# Substitutions in a nanobody designed against dynein light chain

Target, a eukaryotic dynein light chain: MSEEMQQEAIELATSALEKYSVEKDMAAHIKKECDRRFGHTWHVVVGKNFGSYVTHETKHFIYFYVGQYAILMWRS

Starting nanobody, numbered sequentially like the target: EVKLVESGGGLVQPGGSLRLSCAASGSISDYLQMGWYRQTPGKQRDLVADIFSTGLTNYGDSVKGRFTISRDNTKNTVYLQMNSLKPEDTAVYYCYGVLQYGGRYWGQGTQVTVSS

Co-folded model of the target and the binder:
Amino acid sequence: MSEEMQQEAIELATSALEKYSVEKDMAAHIKKECDRRFGHTWHVVVGKNFGSYVTHETKHFIYFYVGQYAILMWRS
Amino acid sequence: EVKLVESGGGLVQPGGSLRLSCAASGSISDYLQMGWYRQTPGKQRDLVADIFSTGLTNYGDSVKGRFTISRDNTKNTVYLQMNSLKPEDTAVYYCYGVLQYGGRYWGQGTQVTVSS
């Protein structure tokens, strides 16, 4: 994932966590913004404790934390 | 093998300053995110500060304005400047790092004690 796209992804997630209190709403907001900015199709998980196994487009995957929340984002 | 090594902890008087360092082992690929949590006996770990490879930072509410996190991406090293220290800042400070495909890793911790 490009440095520019990483920066935008992190900022989107940070903003979503400030705006919404429910993990599903955070994920929905982030997903919709990613689709709009970067094109379809993005998938987003927001949670405190989860496992994942996904297939993604090369260089279209990011996993990071905002506070207590783990944020997983990928395009496929 | 991922290894995070903290240094710079110690005893300091109230109002004093300390600078913590966390050096990450491994190579160039690459901690997207590095930071610090702290833990007092009998309590859960609380976020102190973290920093992304892009320079974006986050701070816990109790340390905003007093602590500054910075990062040297060429060394995979993060620094925590702690100013205006208070007795309530006494804790074990744990470094953490997040690898792109590897998850979150923790250091062994360094003790910071603020007491006269």
């Amino acid at each position: 994932m490009s440095e520019e796209m990483q920066q935008e992804a992190i900022e989107l997630a940070t903003s979503a966590l400030e705006k919404y209190s429910v993990e599903k709403d955070m994920a929905a907001h982030i997903k919709k913004e990613c689709d709009r900015r970067f094109g379809h199709t993005w998938h987003v998980v927001v949670g405190k404790n989860f496992g994942s196994y996904v297939t993604h487009e090369t260089k279209h995957f990011i996993y990071f934390y905002v506070g207590q929340y783990a944020i997983l984002m990928w395009r496929s | 093998e991922v290894k995070l090594v903290e240094s710079g902890g110690g005893l300091v008087q109230p109002g004093g300053s300390l600078r913590l360092s966390c050096a990450a082992s491994g190579s160039i690929s690459d901690y997207l995110q590095m930071g610090w949590y702290r833990q007092t006996p009998g309590k859960q770990r609380d976020l102190v500060a973290d920093i992304f490879s892009t320079g974006l930072t986050n701070y816990g509410d109790s340390v905003k304005g007093r602590f500054t996190i910075s990062r040297d991406n060429t060394k995979n090293t993060v620094y925590l400047q702690m100013n205006s220290l208070k007795p309530e800042d006494t804790a074990v400070y744990y470094c953490y790092g997040v690898l792109q495909y590897g998850g979150r890793y923790w250091g062994q911790g360094t003790q910071v004690t603020v007491s006269s």

All structures and binding outcomes described here are computed predictions, not measurements.

## R104→Y

Following R104→Y, the complex shows impaired predicted binding relative to the starting design, which serves as the first template. In CDR3, R104 lies against target Y65. The mutant cannot be placed reliably on the target, so its contacts are unknown, but a rigid ring may follow the face of Y65 less easily than a long, flexible arginine.

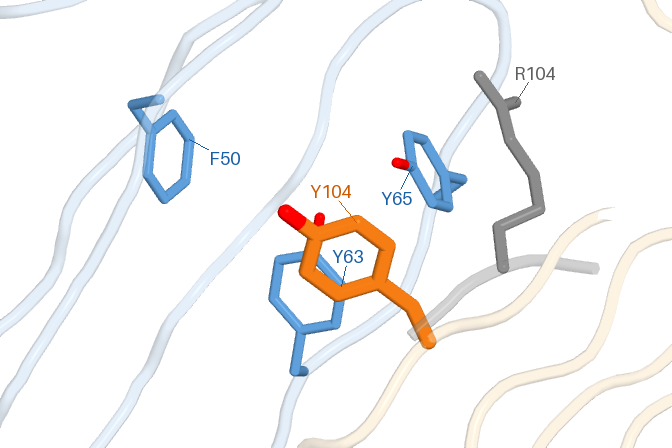
R104→Y beside target F50, Y63 and Y65, with the old side chain in gray, the new in orange and target residues in blue. Only one of the repeated predictions is pictured each time, with dashes for its possible hydrogen bonds; the text goes by what most predictions agree on, which may be fewer bonds.

## F52→H

With F52→H, the modelled binder appears to hold the target less tightly. F52, in CDR2, rests on a hydrophobic patch formed by helix residue I10 and strand residue F64 of the target. The mutant's pose is uncertain, though the smaller, more polar imidazole is plausibly a poorer cover for this patch.

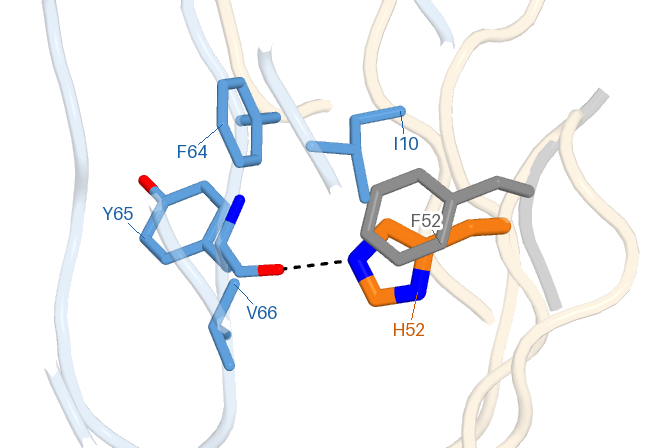
F52→H with target I10, F64, Y65 and V66.

## R104→P

R104→P appears to impair predicted binding, and again no dependable pose emerges. Proline lacks the reach of arginine toward target Y65 and also restricts the backbone. Since tyrosine does not replace it either, the length, flexibility or charge of R104 may matter.

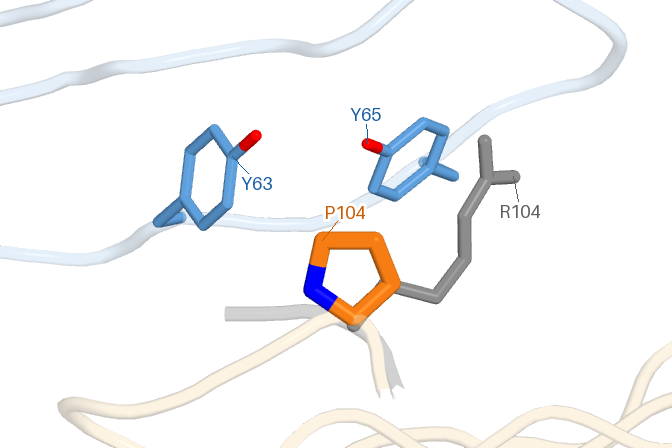
R104→P with target Y63 and Y65.

## V98→I

Under V98→I, computed binding is worse. V98, in CDR3, sits against the target strand residues Y63 and Y65. Isoleucine keeps the hydrophobic, β-branched character and adds just one carbon, yet the mutant has no well-defined placement. The space beside the two rings may already be filled by valine.

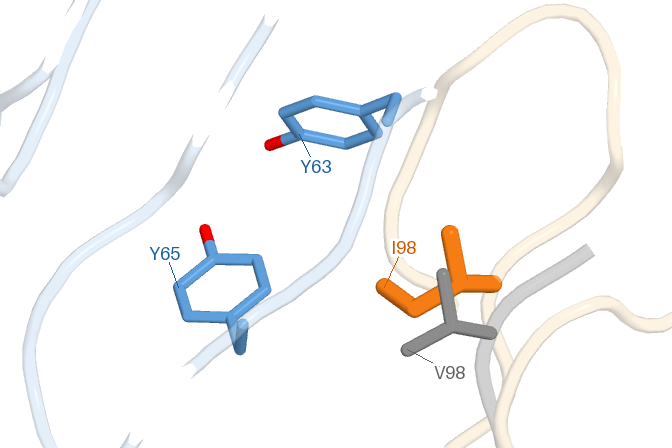
V98→I with target Y63 and Y65.

## L32→I

According to the prediction, L32→I makes the binder better at holding the target, and this mutant becomes the template. In CDR1, L32 packs against target I62 and F64, whereas I32 only grazes Q6, I62 and Y63. These lighter contacts do not explain the gain. Branching closer to the backbone may alter how the neighboring loops settle: in the new template, binder Q100 hydrogen-bonds to the backbone of target Y63, and binder Y101 to target H56.

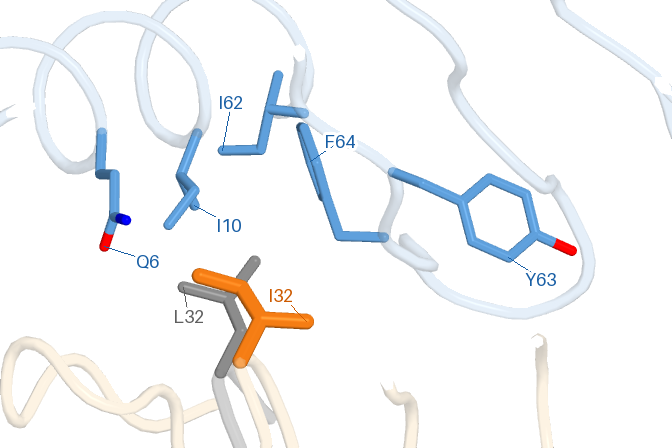
L32→I with target Q6, I10, I62, Y63 and F64.

## S53→K

Following S53→K, the complex shows essentially unchanged predicted binding, and the template keeps serine. S53, in CDR2, brushes E3 and Q6 on the target helix. Lysine could in principle pair with the acidic E3, but it forms no persistent contact, so little seems to be gained or lost.

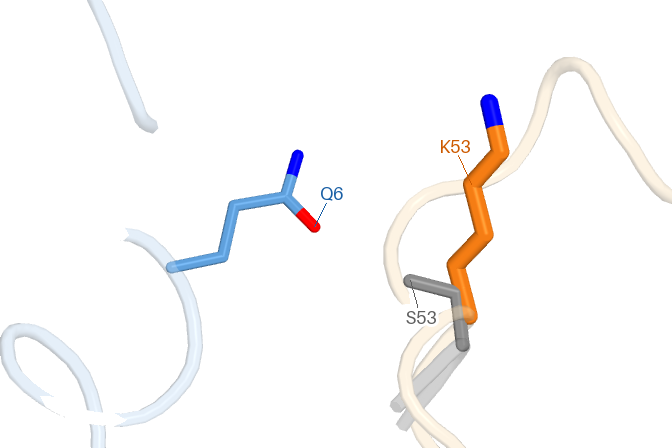
S53→K with target Q6.

## F52→P

With F52→P, the binder is predicted to bind much less tightly, and its position on the target is unresolved. Proline removes the aromatic ring that spans target I10 and F64. It also lacks a backbone NH and may distort CDR2, which could account for the size of the loss.

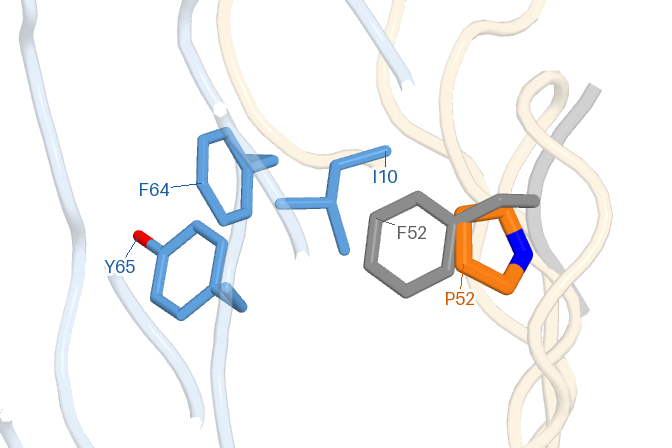
F52→P, with the mutant overlaid on the template's pose, beside target I10, F64 and Y65.

## Y101→N

Y101→N appears to impair modelled binding severely. Y101, in CDR3, hydrogen-bonds to H56 in a target loop and packs against the strand residue F61. The short asparagine loses that bond and makes only marginal contact with F61. Binder Q100 also loses its hydrogen bond to the backbone of target Y63, suggesting that the tyrosine helps hold the surrounding loop in place.

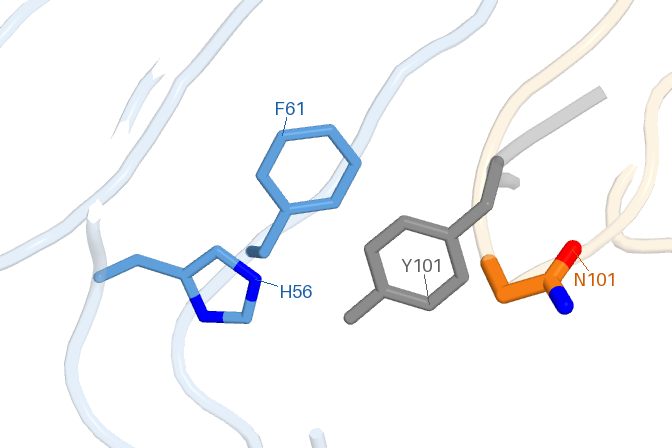
Y101→N with target H56 and F61.

## G103→R

Under G103→R, predicted binding is worse. G103, in CDR3, only skims target Y63, and arginine adds no firmer contact despite its size. Meanwhile, the hydrogen bond from binder Q100 to the Y63 backbone disappears. Glycine adopts backbone angles that are costly for other residues, so the substitution may reshape the loop.

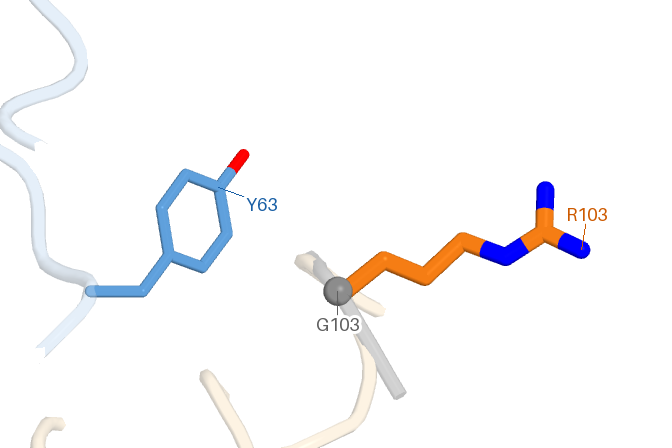
G103→R with target Y63.

## Q100→V

According to the prediction, Q100→V makes the binder far worse at holding the target. Q100, in CDR3, both packs against target I62 and hydrogen-bonds to the backbone of Y63. Valine is shorter and has no polar side-chain group, so it probably cannot serve both roles. The mutant's pose is too uncertain to confirm this.

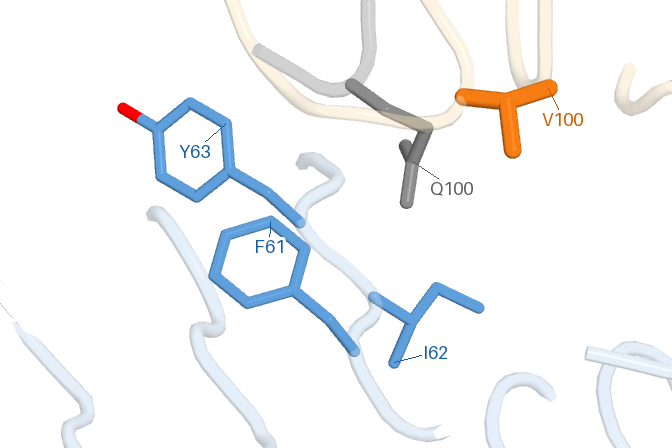
Q100→V with target F61, I62 and Y63.

## G103→N

Following G103→N, the complex shows impaired computed binding. Asparagine is smaller than arginine, uncharged and common in turns, yet the pattern is the same: contact with target Y63 stays faint, and binder Q100 loses its bond to the Y63 backbone. This points to the presence of a side chain, more than its charge, as the difficulty.

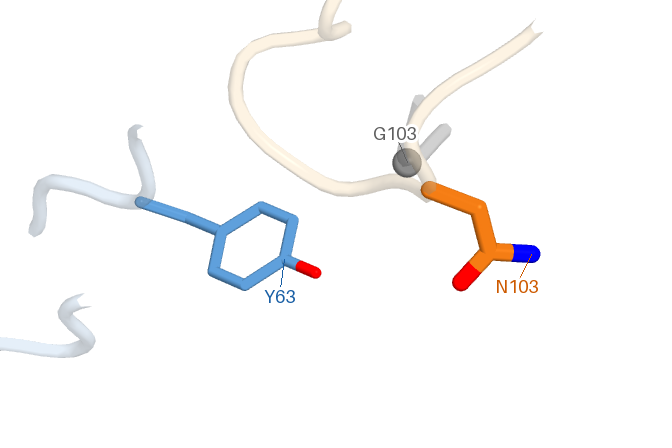
G103→N with target Y63.

## Y101→K

With Y101→K, the binder appears to bind less tightly in the model. Lysine gives up the hydrogen bond to target H56 and retains only a glancing contact with F61, while the bond from binder Q100 to the target Y63 backbone is again lost. Neither a short amide nor a long amine seems to reproduce the tyrosine's pairing of a broad ring with a polar tip.

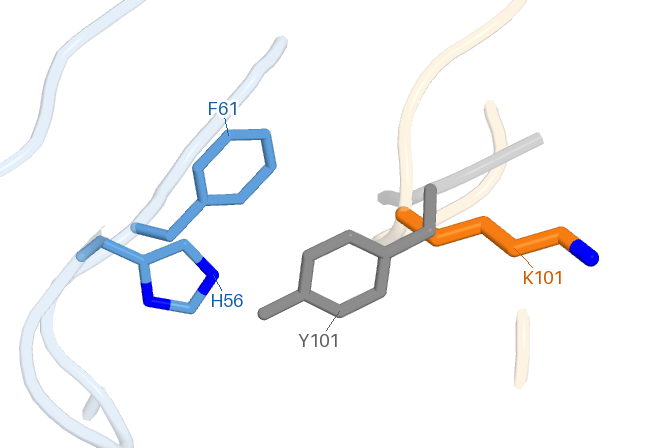
Y101→K with target H56 and F61.

## T54→H

T54→H appears to have little effect on predicted binding, and threonine stays in the template. In CDR2, T54 leans on Q6 of the target helix, while the larger histidine lies against Q7 and I10. One set of helix contacts seems to be traded for another of similar value.

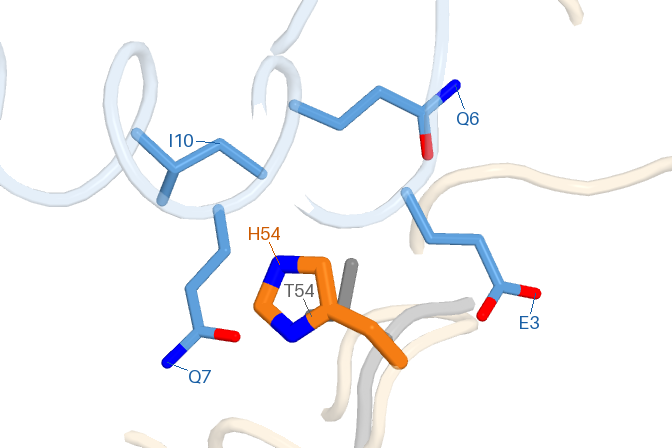
T54→H with target E3, Q6, Q7 and I10.

## F52→Y

Under F52→Y, computed binding is better, and the substitution joins I32 in the template. Tyrosine preserves the packing on target I10 and F64 and adds a hydrogen bond to the backbone of target Y65. Unlike histidine or proline, it retains the full six-membered ring, and the gain most likely comes from a hydroxyl that finds a partner beside the hydrophobic patch.

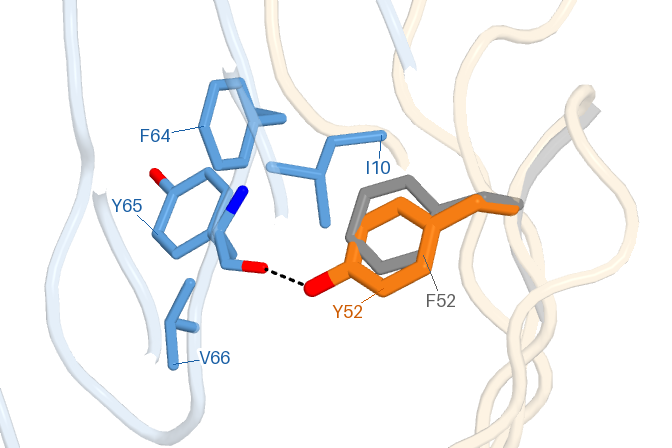
F52→Y with target I10, F64, Y65 and V66.

## T54→V

According to the prediction, T54→V makes the binder better at holding the target, and it is carried forward with I32 and Y52. In the Y52 template, T54 packs against target Q6 and Q7, and valine keeps both contacts and adds E3. The substitution exchanges a hydroxyl for a methyl with little change in shape. Although these helix residues are polar, their side-chain carbons offer a nonpolar surface, which may suit valine better than threonine or histidine.

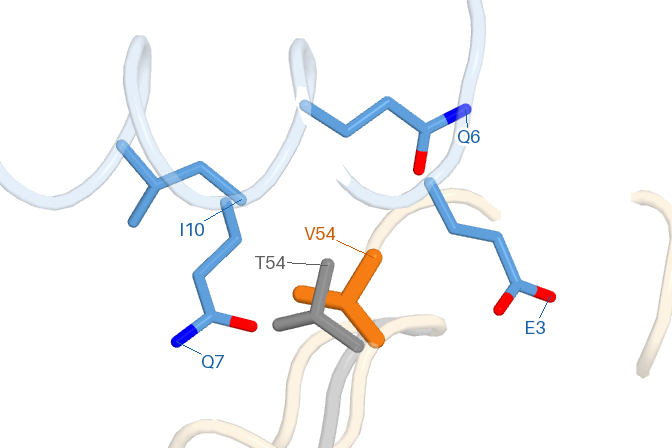
T54→V with target E3, Q6, Q7 and I10.

## G103→E

Following G103→E, the complex shows impaired predicted binding. Glutamate does not maintain even the slight contact that glycine makes with target Y63. Elsewhere in CDR3, V98 no longer packs on Y63, and Q100 loses both its contact with target I62 and its bond to the Y63 backbone. Positive, neutral and negative side chains at 103 all break that bond, consistent with a loop shape that depends on glycine.

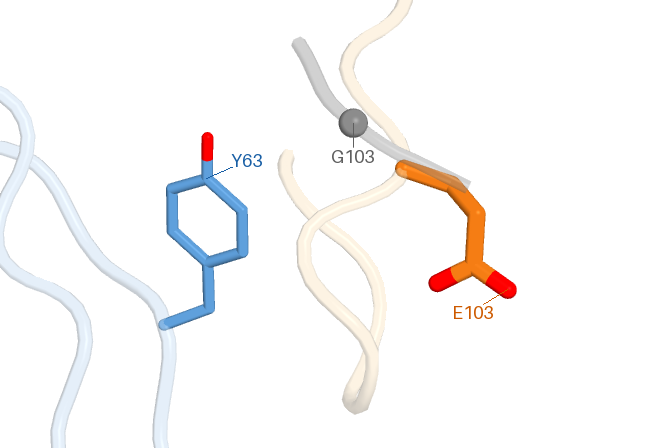
G103→E with target Y63.

## Y52→M

With Y52→M, the binder is predicted to bind less tightly, so tyrosine is retained. Methionine still covers target I10 and F64, but the hydrogen bond to the Y65 backbone is gone. Binder V54 also loses contact with target Q7, and a new contact between binder Q100 and target F61 evidently does not compensate. Hydrophobic packing alone seems to supply only part of what tyrosine offers here.

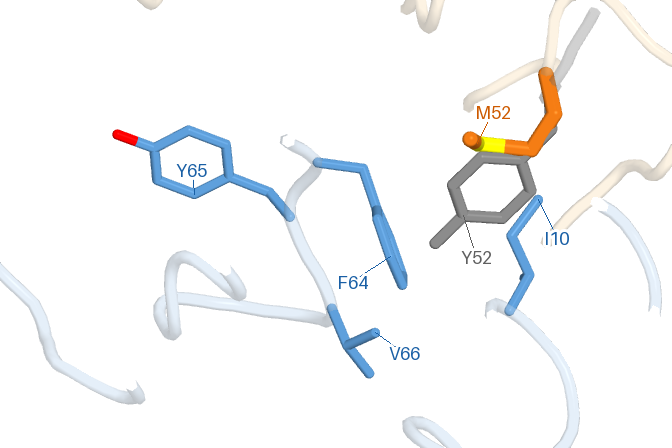
Y52→M with target I10, F64, Y65 and V66.

## Final design and target preferences

The best design carries L32→I + F52→Y + T54→V. Its predicted binding is far better than that of the starting nanobody, and its interface is modelled with confidence.

Final sequence: EVKLVESGGGLVQPGGSLRLSCAASGSISDYIQMGWYRQTPGKQRDLVADIYSVGLTNYGDSVKGRFTISRDNTKNTVYLQMNSLKPEDTAVYYCYGVLQYGGRYWGQGTQVTVSS

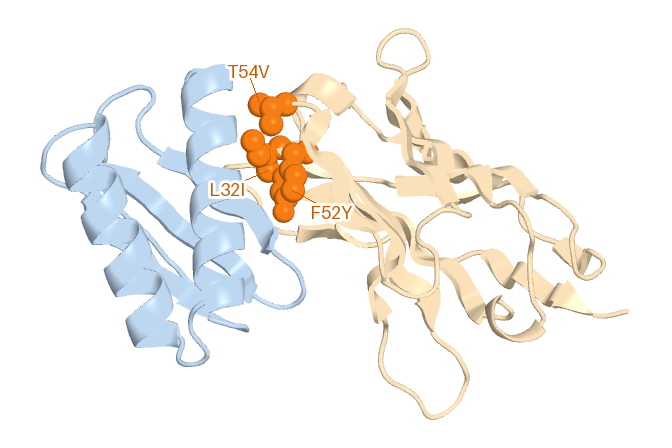
The whole final complex, with the target in pale blue, the binder in pale orange and the side chains that differ from the start as orange spheres.

The predictions favor a binder that combines packing with hydrogen bonds to the target backbone along the F61–V66 strand and the adjoining loop. Binder Q100 bonds to the backbone of Y63, Q33 and Y52 to that of Y65, and framework residue Y37 to that of G67. Q33 and Y37 are not varied here, so their importance is inferred from contacts alone.

Tyrosine is preferred at two binder positions where a ring and a hydrogen bond can work together: 52, over target I10 and F64, and 101, beside F61 and H56. Compact, β-branched hydrophobic residues are favored at 32 (isoleucine, against target I62), 54 (valine, against E3, Q6 and Q7) and 98 (valine, against Y63 and Y65). Along the target helix, binder L56 also packs on Q7, I10 and E11, and S53 hydrogen-bonds to Q6 in the final model, although lysine is tolerated at 53 in an earlier template.

CDR3 accepts none of the substitutions tried. The predictions favor keeping the long, polar Q100, the flexible G103, and R104 against target Y65. They argue against enlarging V98, adding a side chain at 103, replacing either tyrosine with a nonaromatic residue, or placing proline at 52 or 104. Above all in this loop, changes that dislodge Q100 from the target Y63 backbone consistently go with weaker predicted binding.